Designing a minibinder for ATP phosphoribosyltransferase

A tyrosine, flanked by a proline and a glutamate, sits in a surface loop of ATP phosphoribosyltransferase from Dikarya. That loop and the start of a helix formed most of the site for the 65-residue minibinder we will follow. Every structure and binding outcome here was a computer prediction, and nothing was measured at the bench.

The target sequence, possibly a single domain of the enzyme, was: MSPRFRLVFFVPPSAVSACKTAIFSAGAGRYPGQGNYTECCWTTPGTSQFRPGDAANPHIGKVGELETTEEVRVEALCASEDIARQAVEALKKAHPYEQPSYGVYRMENF

The starting binder was: GPVYKEMTEIEAESFEELVEKAAEHDVTPAVEPDPDNYSNTPFVGEDGDIYYFDSADDRWVLRIN

Our tyrosine was the target's Y97, and binder residues P2 through K5 lay along its loop. Elsewhere, the binder's Y52, D54 and R63 met the target between S14 and S25, where a loop turns into a helix. Each variant was built on the running best, initially this starting design, and all edits were to the binder.

The first variant combined V3S and D54N. V3 had packed against the target's E98 and shared a backbone hydrogen bond with it, while D54 had rested on the target's A15 and A18 and hydrogen-bonded to S17 and A18. The variant was predicted to bind worse. It could not be placed on the target reliably, so no contacts were available to explain why.

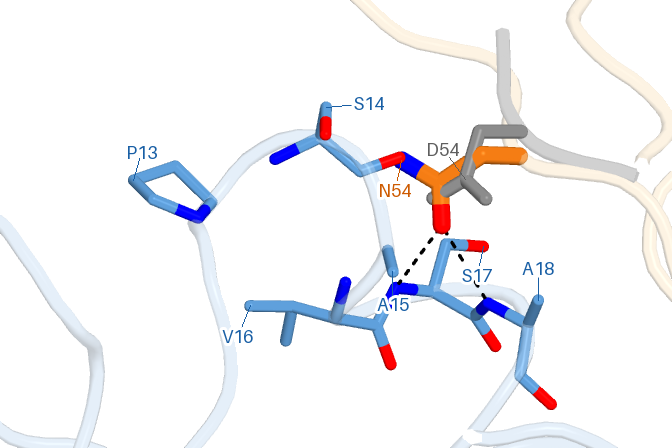
D54N, with the old side chain in gray, the new one in orange and target residues P13 through A18 in blue. These views use one predicted model apiece and draw its polar contacts as dashes; the text counts only contacts that most of the models share.

Next, V3S and D54N were joined by S55Q. V3 and D54 had held the target's E98 and helix start, respectively, whereas S55 had lacked a steady partner. The result was a predicted loss. S3 kept the backbone bond to the target's E98 but lost the packing. N54 bonded to the target's S14, V16 and S17, the backbone of Q55 bonded to S17, and the binder's Y52 reached the target's S25. These additions may not have repaid the lost packing and the lost bond to A18.

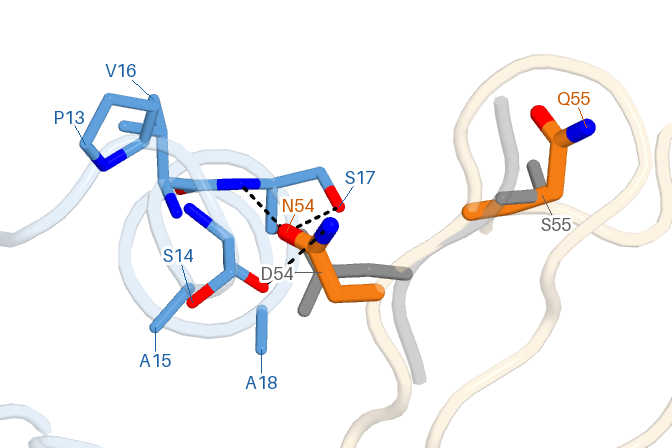
D54N and S55Q beside target residues P13 through A18.

P2V and V3K changed the binder's tip, where P2 had lain against the target's F50 and Y97, and V3 against E98. The pair was predicted to destabilize the complex, and no dependable arrangement emerged. Proline's rigid ring often sits well on aromatic side chains, and perhaps a lysine near the acidic E98 could not compensate for its removal.

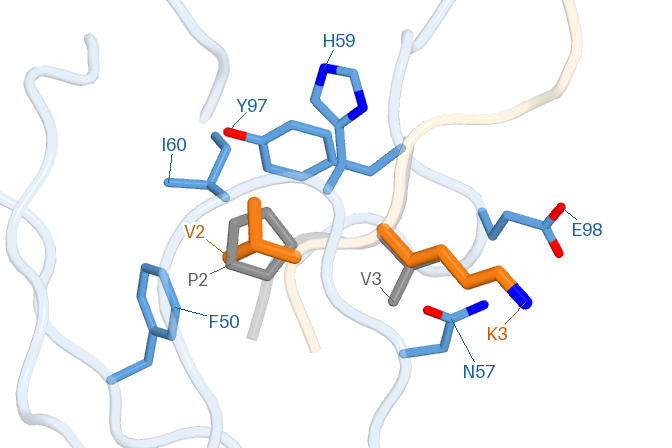
P2V and V3K with target residues including F50, Y97 and E98.

Then came V3Y with N40L. V3 had leaned on the target's E98, and N40 had only grazed the target's T21 and E39. This variant was predicted to bind worse, with its position left uncertain. Tyrosine may have been too bulky, or leucine a poor neighbour for a glutamate.

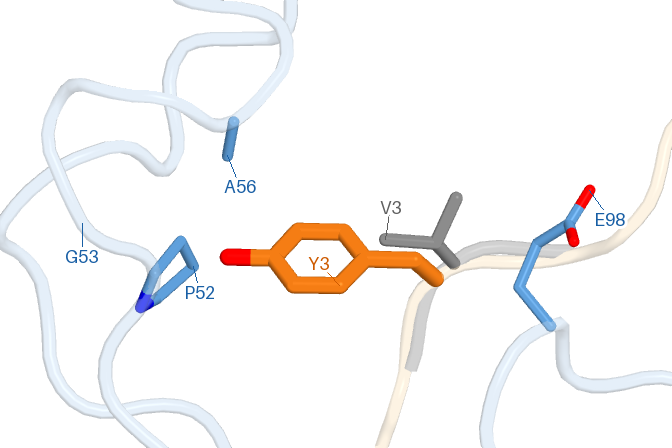
V3Y near the target's P52, G53, A56 and E98.

V3F and Y4F put two phenylalanines side by side. V3 had contacted the target's E98, and Y4 had nestled against the target's H59, P96 and Y97. The edits were predicted to be damaging. Without a trustworthy structure, we cannot tell whether the added bulk at position 3 or the missing hydroxyl at position 4 mattered more.

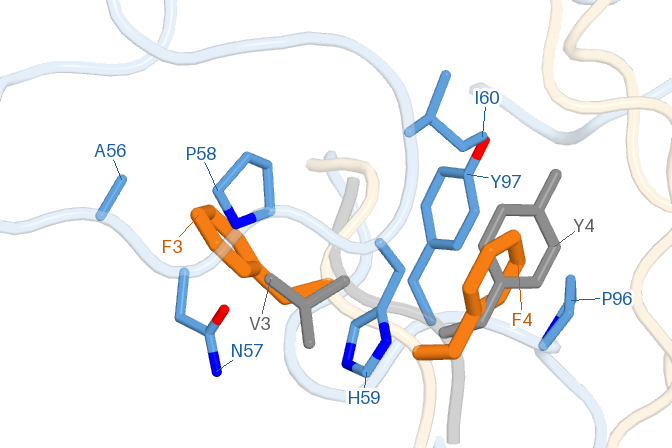
V3F and Y4F with target residues including H59, P96 and Y97.

The next variant carried E6D and R63E. E6 had merely brushed the target's E98, while R63 had hydrogen-bonded to both the backbone and side chain of the target's S14. The predicted loss was large, and the binder found no clear placement. Glutamate cannot donate hydrogen bonds as arginine does, which makes the charge reversal a plausible cause, although it was never tested alone.

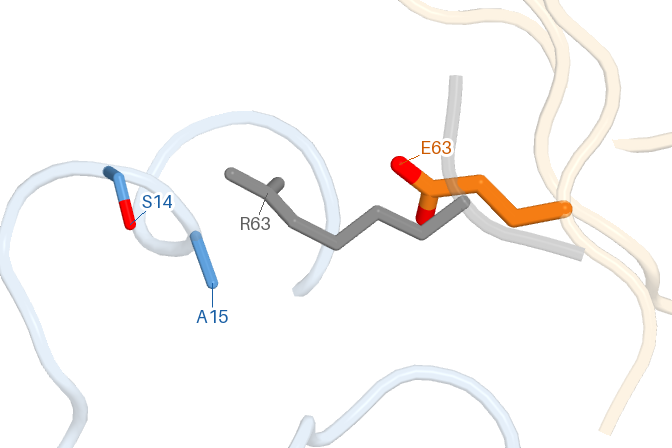
R63E next to the target's S14 and A15.

N40A and F53W altered two residues on the fringe of the interface, N40 near the target's T21 and E39, and F53 near its S17 and A18. Together they were predicted to destabilize the complex. The new geometry was unreliable, and such faint original contacts did little to explain the result.

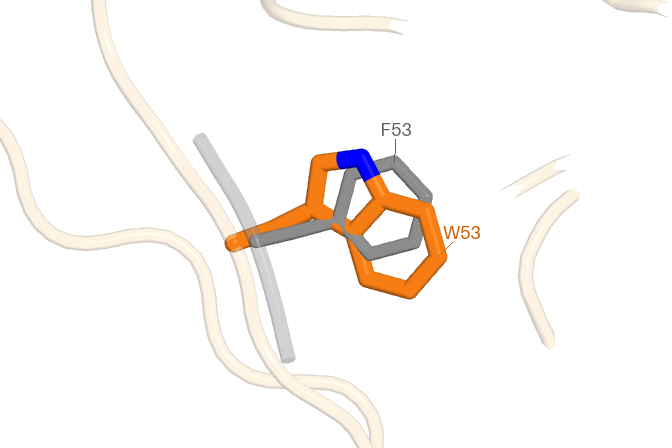
F53W, with no target residue close enough to be drawn.

With V3N and Y4D, we return to the valine that had packed against the target's E98 and the tyrosine that had met its H59, P96 and Y97. Binding was predicted to be worse. No convincing complex formed, possibly because two short polar side chains could not replace the nonpolar surface that was removed.

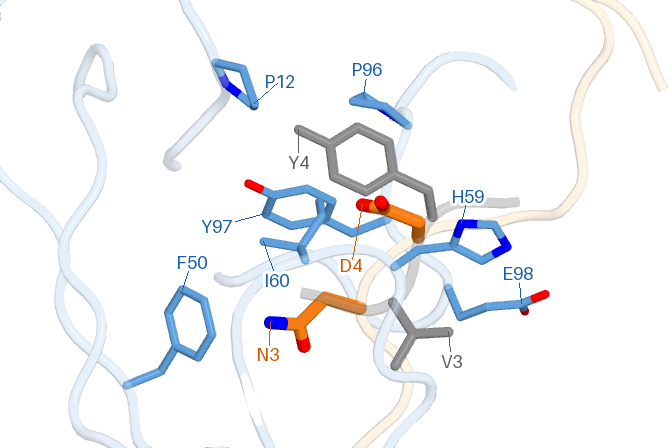
V3N and Y4D among target residues including H59, P96, Y97 and E98.

P2S and Y4H replaced two rings that had both touched the target's Y97, with P2 also reaching its F50, and Y4 its H59 and P96. This combination was predicted to be severely damaging, and the binding mode was unresolved. A more flexible serine and a smaller, more polar ring may together have loosened the packing around Y97.

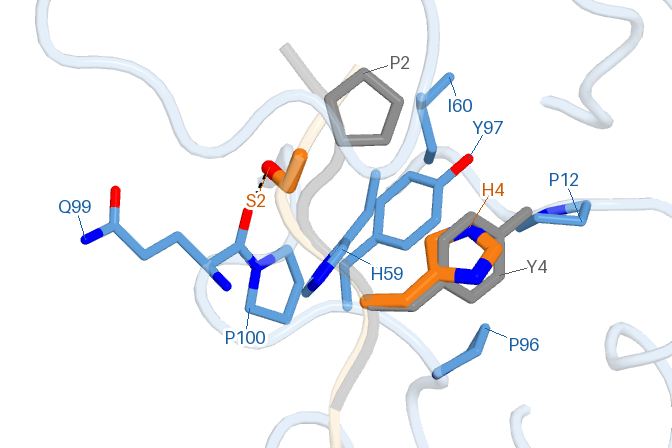
P2S and Y4H with target residues including H59, P96 and Y97.

K5E was paired with N40H. K5 had hydrogen-bonded to the backbone of the target's K92, K93, H95 and P96 and lain along P96 through E98, while N40 had skimmed the target's T21 and E39. The variant was predicted to bind far worse and had no credible placement. Backbone carbonyls at the end of a helix welcome a positive charge, so a glutamate there was probably repelled, though N40H may have contributed.

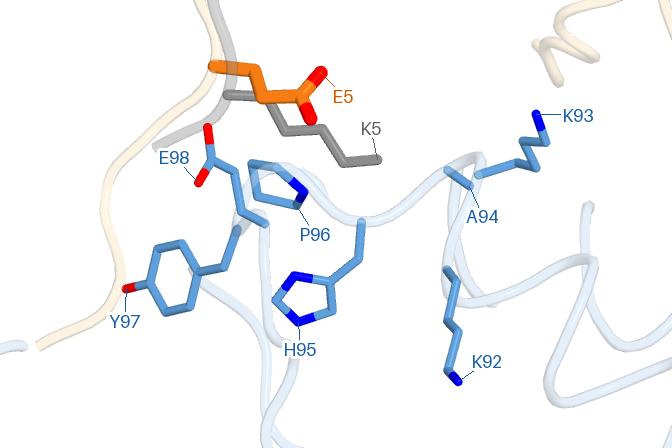
K5E beside target residues K92 through E98.

Another variant joined E6Q to D54N. E6 had been in glancing contact with the target's E98, and D54 had bonded to the target's S17 and A18. Turning both acids into amides brought a predicted loss. The structure was too uncertain to supply a reason.

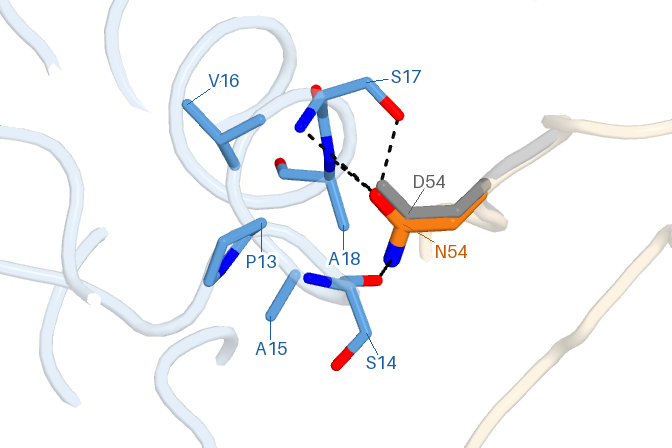
D54N at the target segment from P13 to A18.

F53I and S55Q changed the binder residues on either side of D54. F53 had lightly touched the target's S17 and A18, and S55 had made no lasting contact. This variant was predicted to bind better and became the running best. I53 stayed peripheral, but the backbone of Q55 bonded to the target's S17. Unedited residues also gained: N40 bonded to the target's E39, Y52 packed against its S25, and D54 reached the backbone of its V16. The pair may therefore have helped by subtly reseating the binder.

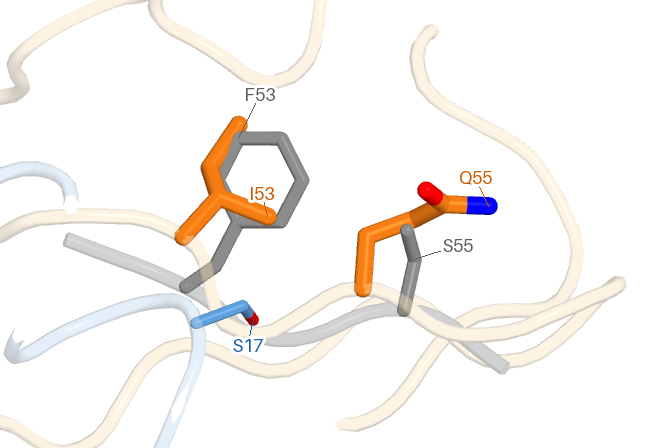
F53I and S55Q with the target's S17.

On that background came V3S, E6N and R59E. V3 had packed against the target's E98, while neither E6 nor R59 had a steady partner on the target. The edits were predicted to be advantageous, and all three were carried forward. S3 kept only the backbone bond to E98, and N6 just brushed that residue. The binder's D54 lost its bonds to the target's V16 backbone and S17 side chain, and Q55 lost its bond to S17, so the contacts did not account for the gain.

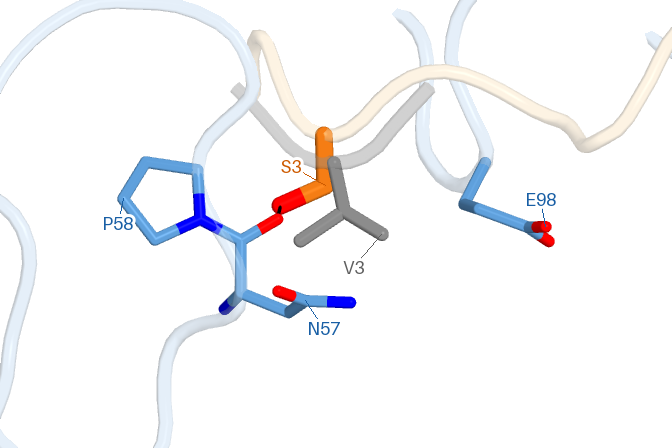
V3S near the target's N57, P58 and E98.

The following variant combined S3V with D54N. S3 had held the target's E98 through the backbone alone, and D54 had rested on the target's A15 and A18 while bonding to the backbone of S17 and A18. The pair was predicted to stabilize the complex, giving a new running best. V3 recovered its packing on E98. N54 bonded to the backbone of the target's S14, V16, S17 and A18 and to the S17 side chain, and the binder's Q55 regained its bond to S17. An amide can both donate and accept hydrogen bonds, which may suit this turn into the helix. Yet the earlier variants containing D54N had all fared worse, so any benefit probably depended on the surrounding edits.

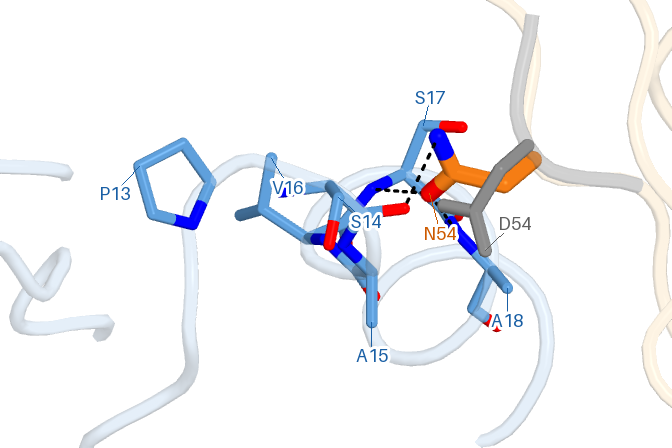
D54N alongside target residues P13 through A18.

Y4I, N40D and N54Q were then made together. Y4 had packed against the target's H59, P96 and Y97, N40 had bonded to its E39, and N54 had engaged the start of its helix. A large predicted loss followed, with no reliable picture of the complex. Each edit offered a possible cause: isoleucine removed an aromatic ring, aspartate put a negative charge near E39, and glutamine may have pushed the amide beyond its partners.

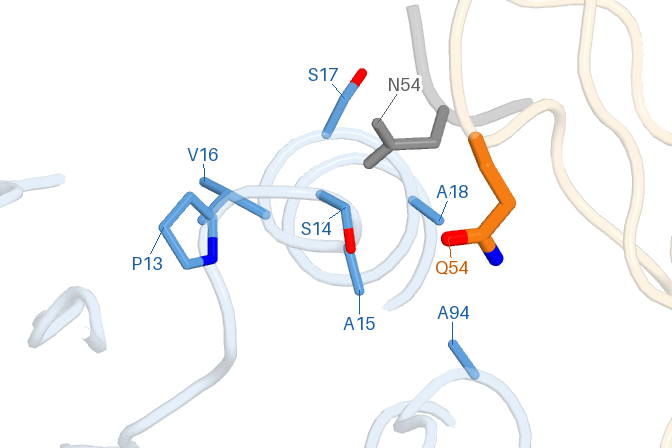
N54Q with the target's P13 through A18 and A94.

K5R and I53L each substituted a close chemical relative. K5 had bonded to the backbone of the target's K92, K93, H95 and P96, and I53 had grazed its S17 and A18. The variant was predicted to bind far worse, so the running best stood. R5 and L53 made the same contacts as their predecessors, but the binder's N40 lost its bond to the target's E39, and N54 lost those to the V16 backbone and S17 side chain. A change of shape at either position may have shifted the binder enough to disturb bonds elsewhere.

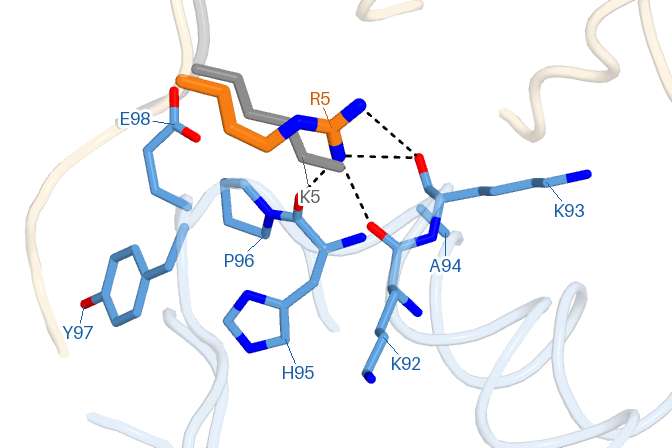
K5R beside target residues K92 through E98.

The best design overall was thus the one produced by S3V and D54N. It differed from the start by E6N, F53I, D54N, S55Q and R59E, had a confidently modelled interface, and was predicted to bind far better than the starting binder.

Its sequence was: GPVYKNMTEIEAESFEELVEKAAEHDVTPAVEPDPDNYSNTPFVGEDGDIYYINQADDEWVLRIN

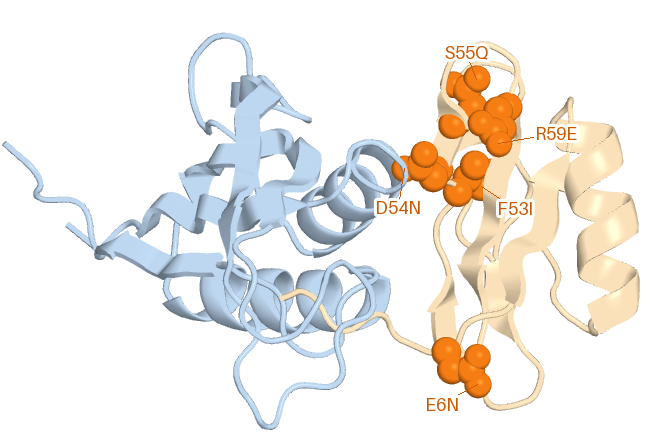
The whole final complex, with the target in pale blue, the binder in pale orange and side chains that differ from the start as orange spheres.

So what did this target want from a binder? Around the target's Y97, the predictions favored proline at binder position 2 and tyrosine at 4 for packing, with lysine at 5 to meet the backbone carbonyls. Position 3 paired with the backbone of the target's E98, and only the compact valine or serine appeared there in improved designs.

At the target's helix, they favored tyrosine at binder position 52 and a short hydrogen-bonding side chain at 54, ultimately asparagine, flanked by isoleucine and glutamine. Arginine at 63 supplied a bond to the target's S14, and asparagine at 40 one to its E39.

The predictions disfavored variants that reversed the charge at 5 or 63, replaced the rings at 2 or 4, enlarged position 3 or lengthened 54. Because edits always came in groups, these warnings apply most firmly to the combinations tried, and even conservative swaps deserve a check across the whole interface.